The surface that this nanobody covers on NusB, a transcription antitermination protein from Alphaproteobacteria, is built from helices and their adjoining loops, with aromatic and aliphatic side chains lying among polar and charged ones.

The target sequence is: MSDPSQEAASDRRARLRRSARLSAVQALYQMETSGSGAKAVVKEFRDHRFGYEDEPGDYVETDEDFFENLVTGIVSIQADVDKRISGVLKEGWKLSRLDATVRAILRAGGYELIARKDVPPAVVINEYVDVAHAFFEGTEPGFVNATLDALAKQVRDA

The starting nanobody is: EVQLQASGGGFVQPGGSLRLSCAASGYTFSLIAMGWFRQAPGKEREFVSAILLIGRGKTYYADSVKGRFTISRDNSKNTVYLQMNSLRAEDTATYYCAPLFFGANGLRPSSFNYWGQGTQVTVSS

In silico complex, binder last:
């Protein structure tokens, strides 16, 4: 028999990483719209968004270290991330004119494709398409998919 | 000081309609989402509806209210609304609003948990 506690821990780790990606996109959006720096936004999330629930056992958890790595990492190389995303957008499209939430998703996914080579590109793309589905019902998840796929071909060319 | 003001409750006959409002003030950060919860006497607080304040305003509904309730937003007023139609006796409760964010299992209230007094909705013949 497989060890149920090991399987639950693996599923929990994946769920916590997914939560961290969702949170990083929310943090990036908040930074852009509020002008807050990365350090302030990470602190706000740790203080007010993570680790609390209304009832016992309904604890909302995230991989907070992975979240902080994403936010600070994206900021540290944002110019390179933005340049590479812009390079794969269709003619006439500009990153600065996209919906701010779509831009945050592309920045986070682009960062992972560029800087987190330990994660397969298909996994990164699927995770950020899922993030797009959390925020949008329209064409945006398909646009995220196409854009990150094009970016992966440039930065993960194997 | 963070303030959440839910209003618009009242007394209504079955089949009737009410519109609730929730205004948030005192936050120093951009809110991502807001939601409605309700609590009847002797029962646990339950999720009713949510709307994203970002993006294109994706909405969420509890199964028990789908098709009858419509959530909407006015971001310029930092306010969300809940249009409640085809009201039933089981909709009787105190209605609360709260800021929400995405956690691992979907939208959740923040650790802030500042619910306020809520607004009473009573559906009775």
């Amino acid at each position: 028999m497989s060890d149920p506690s090991q399987e639950a821990a693996s599923d929990r780790r994946a769920r916590l990483r997914r939560s961290a990606r969702l949170s990083a996109v929310q943090a990036l959006y908040q930074m852009e719209t509020s002008g807050s720096g990365a350090k302030a936004v990470v602190k706000e999330f740790r203080d007010h968004r993570f680790g609390y629930e209304d009832e016992p056992g309904d604890y909302v958890e995230t991989d907070e270290d992975f979240f902080e790595n994403l936010v600070t990492g994206i900021v540290s190389i944002q110019a390179d991330v933005d340049k590479r995303i812009s390079g794969v957008l269709k003619e006439g499209w500009k990153l600065s004119r996209l919906d701010a939430t779509v831009r945050a998703i592309l920045r986070a996914g682009g960062y992972e494709l560029i800087a987190r080579k330990d994660v397969p590109p298909a996994v990164v793309i699927n995770e950020y398409v899922d993030v797009a589905h959390a925020f949008f019902e329209g064409t945006e998840p398909g646009f995220v998919n196409a854009t990150l796929d094009a970016l992966a071909k440039q930065v993960r060319d194997a | 000081e963070v303030q959440l003001q839910a209003s618009g409750g009242g007394f209504v006959q079955p089949g009737g309609s009410l519109r609730l409002s929730c205004a948030a003030s005192g936050y120093t950060f951009s809110l991502i989402a807001m939601g409605w919860f309700r609590q009847a006497p002797g029962k646990e607080r339950e999720f009713v509806s949510a709307i994203l304040l970002i993006g294109r305003g994706k909405t969420y509904y509890a199964d028990s209210v789908k098709g009858r309730f419509t959530i909407s937003r006015d971001n310029s007023k930092n306010t969300v609304y809940l249009q409640m139609n085809s009201l039933r006796a089981e909709d009787t409760a105190t209605y609360y609003c709260a800021p929400l964010f995405f956690g691992a299992n979907g939208l959740r209230p923040s650790s802030f948990n500042y619910w306020g007094q809520g607004t009473q909705v009573t559906v009775s013949s």

All structures and binding effects described here are computed, not measured. Residues are numbered sequentially along each chain, not by an antibody scheme. Each candidate is made from the running best, initially the starting nanobody, and compared with it.

With L to F at position 52, in CDR2, the binder likely ranks below the running best. The original leucine rests against target F135, whereas the variant cannot be placed on the target with confidence. A rigid ring may fit poorly where the smaller leucine sits, and L52 stays.

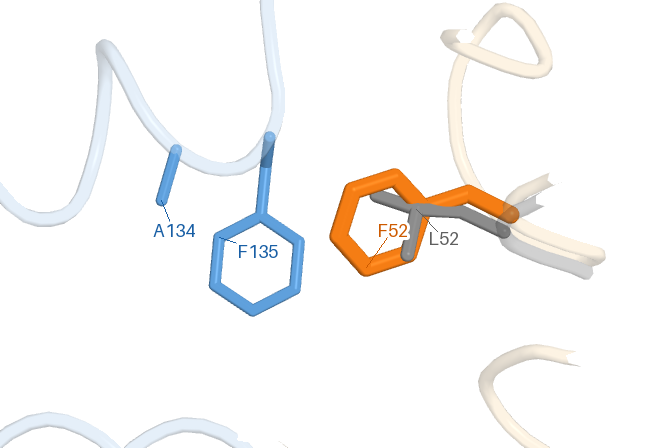
L to F at position 52 beside target A134 and F135, with the old side chain gray, the new one orange and target residues blue. Throughout, dashed lines are the polar contacts of just the one model drawn; the text counts only contacts that most of the models share.

The next candidate combines F to G at position 29 in CDR1 with F to L at position 102 and N to D at position 105 in CDR3. In a word, the prediction is better. G29 trades the ring's contacts with target Q30 and E44 for a backbone hydrogen bond to target T33. L102 preserves the packing against target L22, A134 and F135 and the backbone hydrogen bond to Q26, while D105 has no lasting partner. Binder S30 and A104 also settle against target Q30 and S19, respectively. No substitution can be credited alone, and all three are carried forward.

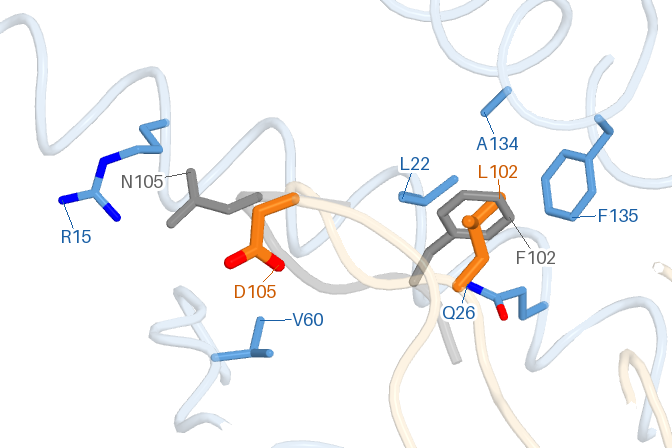
F to L at position 102 and N to D at position 105, with target R15, L22, Q26 and F135.

A candidate with I to V at position 54, in CDR2, should come out level with the running best. Valine still meets target Y29 and F135 but no longer reaches T101, a contact that apparently contributes little here. Isoleucine is retained.

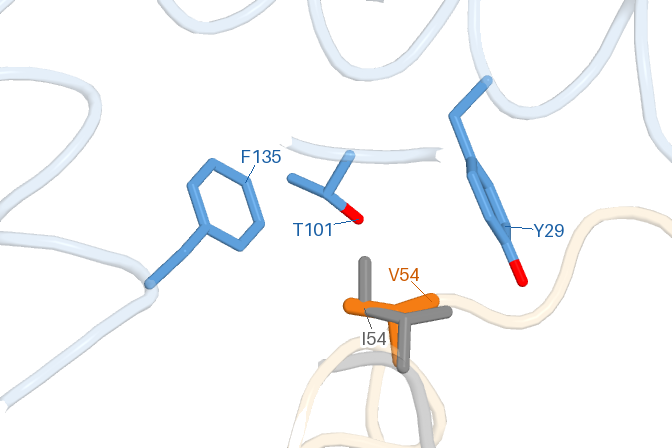
I to V at position 54, with target Y29, T101 and F135.

With R to P at position 108, in CDR3, the binder is predicted to grip the target about as tightly. Proline keeps the contact with target V60 and, along with binder P109, adds packing against target D58. Binder S111 and F112, however, lose interactions with target H48. Gains and losses may cancel, and R108 stays.

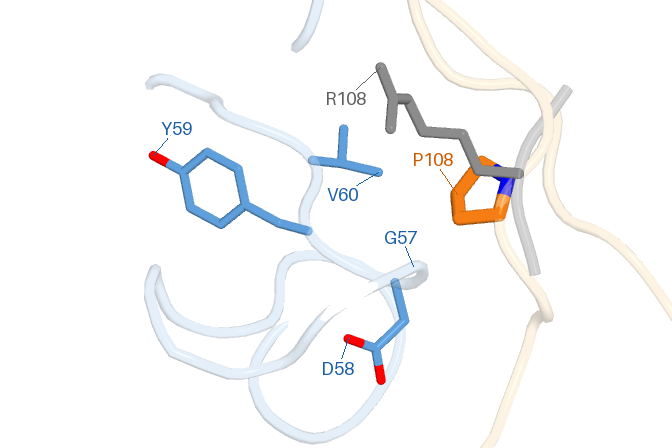
R to P at position 108, with target D58 and V60.

The variant with L to D at position 102, modelled with the target, is seemingly a far weaker binder. Leucine lies among target L22, A134 and F135, but aspartate yields no reliable binding arrangement. A carboxylate would probably have to shed water here without finding a compensating charge. Leucine is kept.

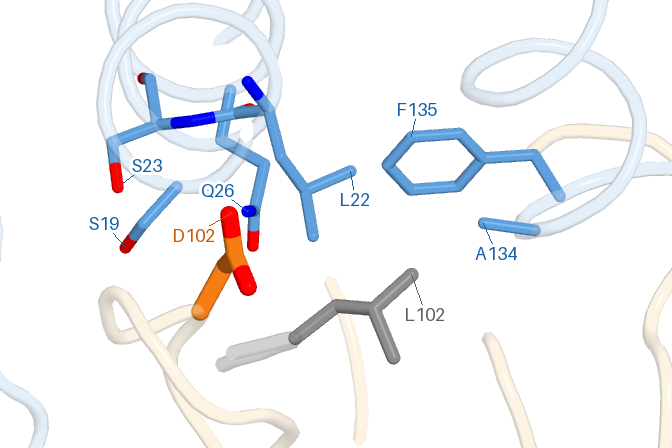
L to D at position 102, laid onto the earlier design's pose near target L22, Q26, A134 and F135.

As for K to R at position 58, in CDR2, predicted binding is essentially unaffected. Both residues hydrogen-bond to the backbone of target H133 and lie against E137. Arginine adds a salt bridge to that glutamate, while binder I54 loses touch with target T101. Ion pairs compete with water, which may explain the lack of benefit. Lysine remains.

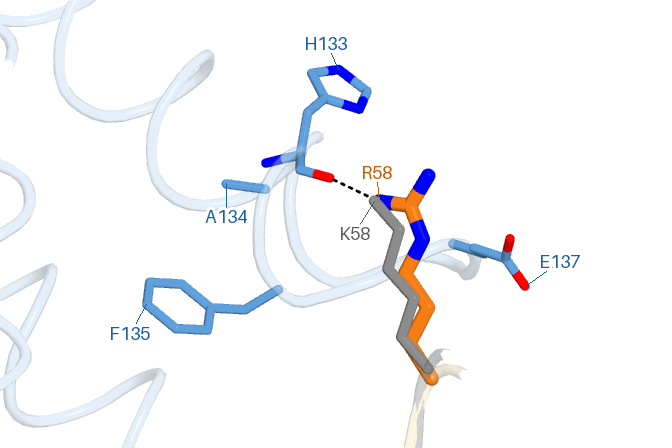
K to R at position 58, with target H133 and E137.

With L to Y at position 52, the binder likely ranks far below the running best. Leucine's contact with target F135 gives way to an uncertain complex, as it does with phenylalanine. Together these results suggest too little room for an aromatic ring, and L52 again stays.

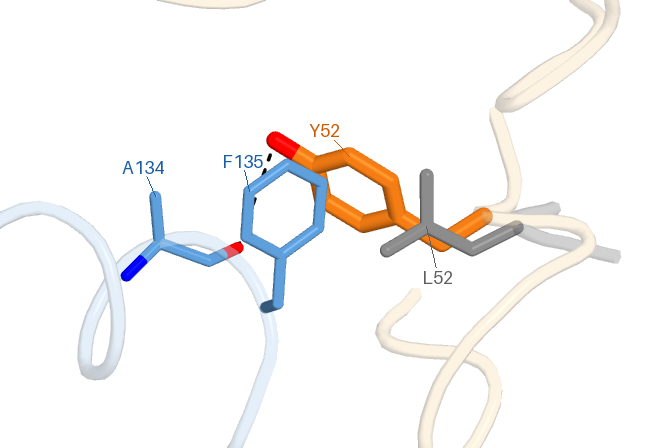
L to Y at position 52, with target A134 and F135.

For F to G at position 101, in CDR3, the prediction is, in short, much worse. The phenylalanine lies against target R49, and without it no convincing complex emerges. Glycine removes a ring well suited to an arginine neighbour and may also loosen the loop. F101 is retained.

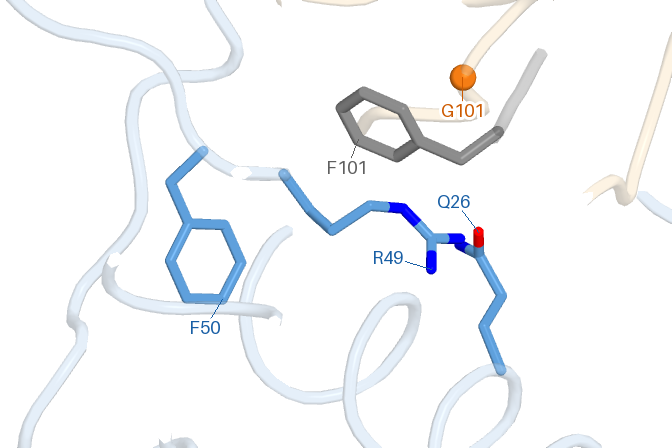
F to G at position 101, with target Q26, R49 and F50.

If R to S at position 56, in CDR2, is tested, it should come out far ahead of the running best. Arginine forms a salt bridge with target E140. Serine gives this up but makes a backbone-to-backbone hydrogen bond with target F135, nestles against F136 and E137, and hydrogen-bonds to the E137 backbone. Binder S111 also gains packing against target H48. The smaller residue probably lets the two main chains approach closely, and it is carried forward.

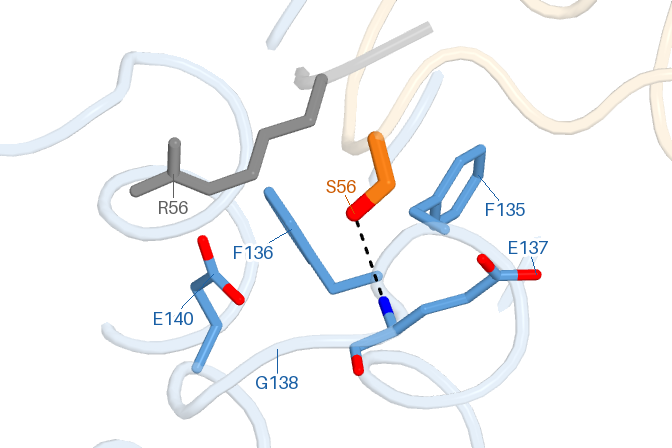
R to S at position 56, with target F135, F136, E137 and E140.

The form with G to V at position 29, K to E at position 58 and L to H at position 102 is predicted to grip the target far less tightly. The original residues engage target T33, the H133 to E137 stretch and the patch around L22, respectively, while the variant has no dependable placement. Repulsion between binder E58 and target E137 is plausible, but the effects cannot be separated. None is kept.

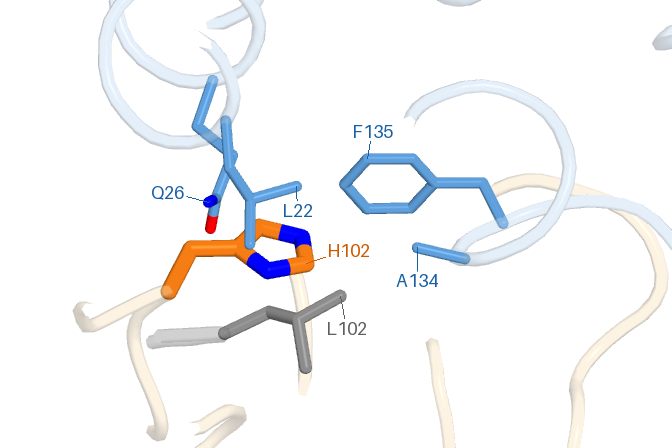
L to H at position 102, laid onto the earlier design's pose near target L22, Q26, A134 and F135.

Modelled in the complex, the variant with I to M at position 54 appears to be a stronger binder. Methionine keeps isoleucine's contacts with target Y29 and F135 and extends to V25, Q26 and T101, suggesting that a longer, flexible chain fills this site more fully. Binder Y27 gains a hydrogen bond to target S36, and the backbones of binder S30 and L53 bond to target R49 and Y29, respectively. Although binder I32 leaves target Y29 and binder S56 leaves target E137, M54 joins the running best.

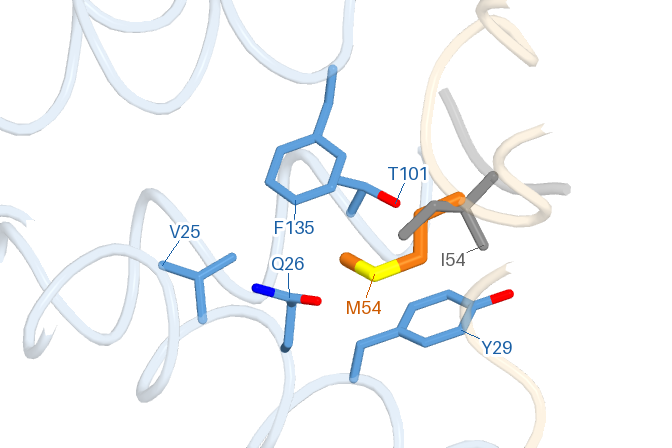
I to M at position 54, with target V25, Q26, Y29, T101 and F135.

In the case of F to Y at position 112, in CDR3, computed binding hardly changes. Phenylalanine leans on target H48, whereas tyrosine only grazes it, and binder S110 loses its hydrogen bond to target R49. These interactions seem to matter little, and F112 stays.

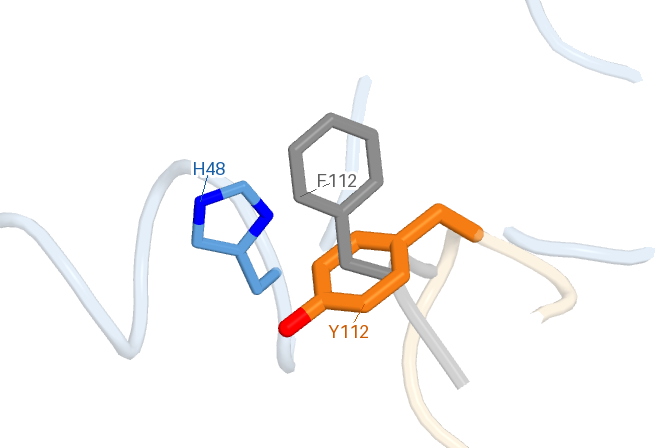
F to Y at position 112, with target H48.

With L to H at position 102 alone, the binder likely ranks alongside the running best. Histidine preserves the packing against target L22 and F135 and the backbone bond to Q26, and it touches target A134 as binder K58 loses that contact. This hints that position 29 or 58 accounts for the earlier setback involving histidine, although the binder has since acquired M54. Leucine is retained.

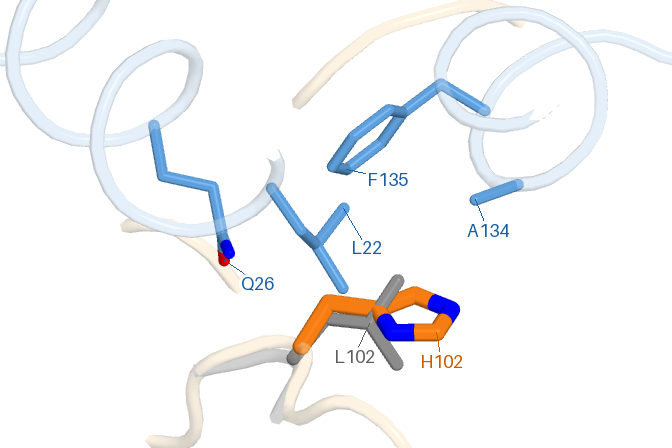
L to H at position 102, with target L22, Q26, A134 and F135.

Another candidate carries I to E at position 32 in CDR1, D to R at position 105 and F to S at position 112. Put briefly, the prediction is far worse. E32 keeps the contact with target Q26, adding a hydrogen bond to it and a salt bridge to R49. R105 finds no stable partner, and S112 abandons target H48. Binder S110 and S111 now bond to target D58, while binder Y27 and S30 lose bonds to target S34 and R49. The new polar contacts may not repay the lost interactions and the cost of burying a charge. The set is discarded.

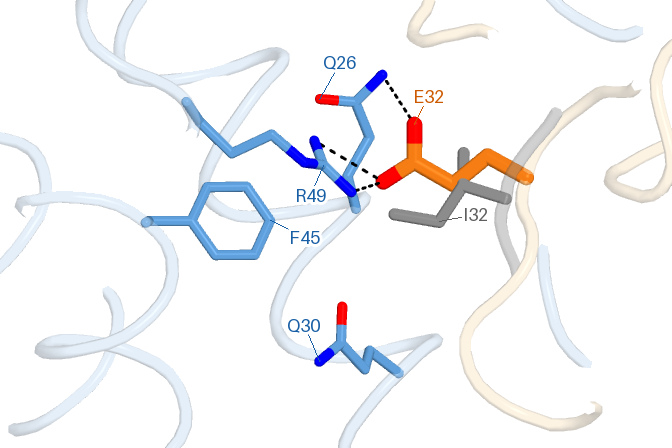
I to E at position 32, with target Q26, Q30, F45 and R49.

A candidate with G to D at position 29, L to W at position 52 and F to Y at position 101 should come out far behind the running best. The original residues meet target T33, F135 and R49, respectively, but the variant's position on the target is unresolved. Tryptophan is a reasonable suspect, given the other rings tried at position 52, though its effect is not isolated. The running best stands.

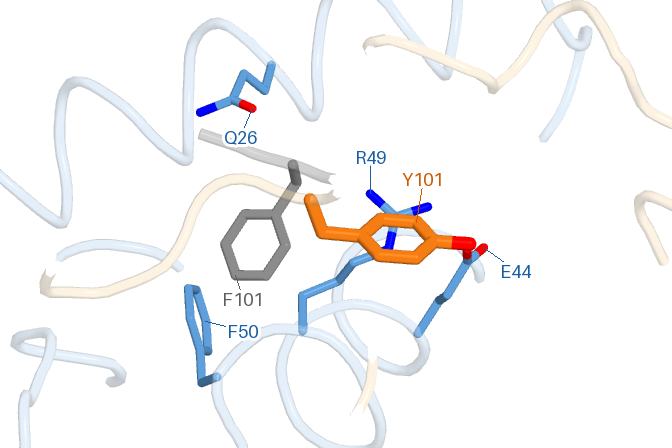
F to Y at position 101, laid onto the earlier design's pose near target Q26, E44, R49 and F50.

With I to L at position 32, S to N at position 56 and G to R at position 57, the binder is expected to hold the target less tightly. L32 still touches target Q26, N56 keeps the main-chain bond to target F135, and position 57 remains without a steady partner. Binder K58 gains a salt bridge to target E137, but binder Y27 detaches from target S34 and S36. These contacts do not clearly explain the decline, and the substitutions are dropped.

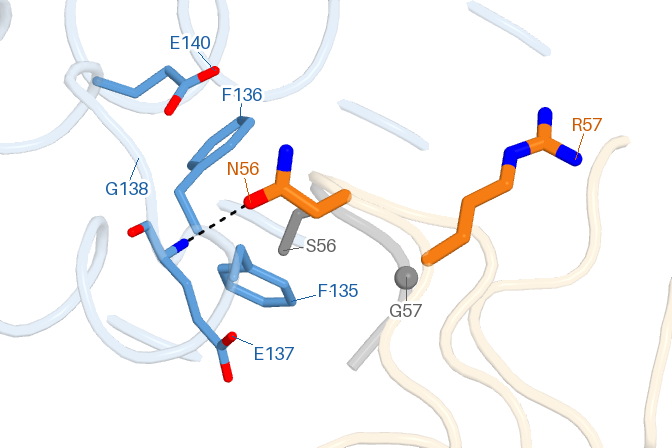
S to N at position 56 and G to R at position 57, with target F135, F136 and E137.

The modelled variant with Y to M at position 27, in CDR1, seems no different as a binder. Tyrosine hydrogen-bonds to target S34 and S36, whereas methionine merely brushes S36, and binder S110 loses its bond to target R49. The tyrosine's bonds may be worth little more than bonds to water. Y27 remains.

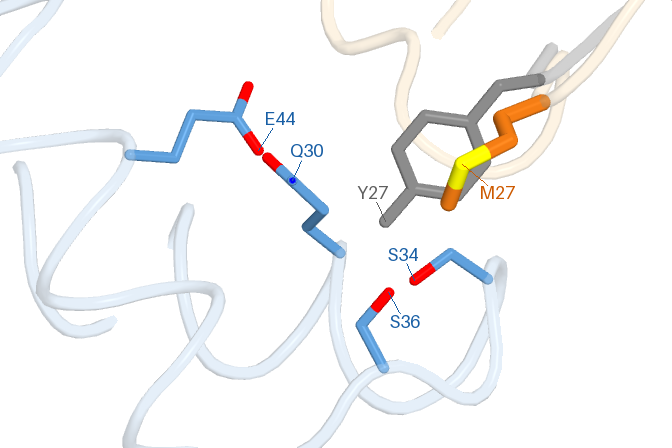
Y to M at position 27, with target S34 and S36.

When G to F at position 29, M to I at position 54 and S to G at position 111 are combined, predicted binding suffers. F29 loses the backbone bond to target T33, I54 reaches only target Y29 and F135, and G111 in CDR3 gives up the hydrogen bonds to target D47 and H48. The binder shifts, and its Y27 parts from target S34 and S36. New contacts, including binder A104 with target R18, apparently fail to compensate, and the set is not adopted.

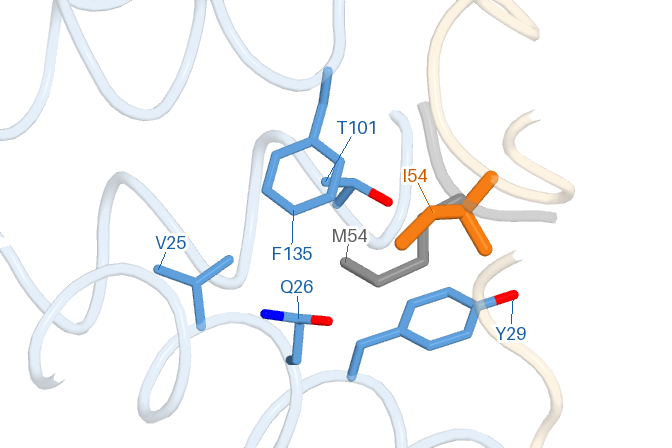
M to I at position 54, with target V25, Q26, Y29, T101 and F135.

The best design overall carries G29, M54, S56, L102 and D105 and is predicted to bind far better than the starting nanobody. Its sequence is: EVQLQASGGGFVQPGGSLRLSCAASGYTGSLIAMGWFRQAPGKEREFVSAILLMGSGKTYYADSVKGRFTISRDNSKNTVYLQMNSLRAEDTATYYCAPLFLGADGLRPSSFNYWGQGTQVTVSS

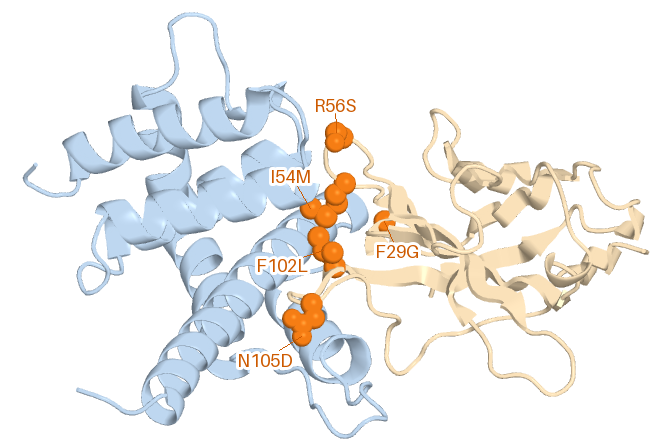
The final complex, with the target pale blue, the binder pale orange and side chains that differ from the start as orange spheres.

The predictions favor a binder that surrounds target F135 and the nearby helical surface from L22 to Y29 with well-fitted side chains. On the binder, this means leucine rather than an aromatic ring at position 52, a long, flexible methionine at 54, and a small serine at 56, where the backbone pairs with the target's. Position 102 accepts leucine or histidine but disfavors aspartate, and position 101 does much better with phenylalanine against target R49 than with glycine.

Glycine at binder position 29, isoleucine at 32 and serine at 111 are supported only by combined substitutions, while positions 27, 58, 108 and 112 each tolerate a replacement without gain. The predictions give no reason to pursue extra salt bridges at the expense of nonpolar packing and close backbone contact.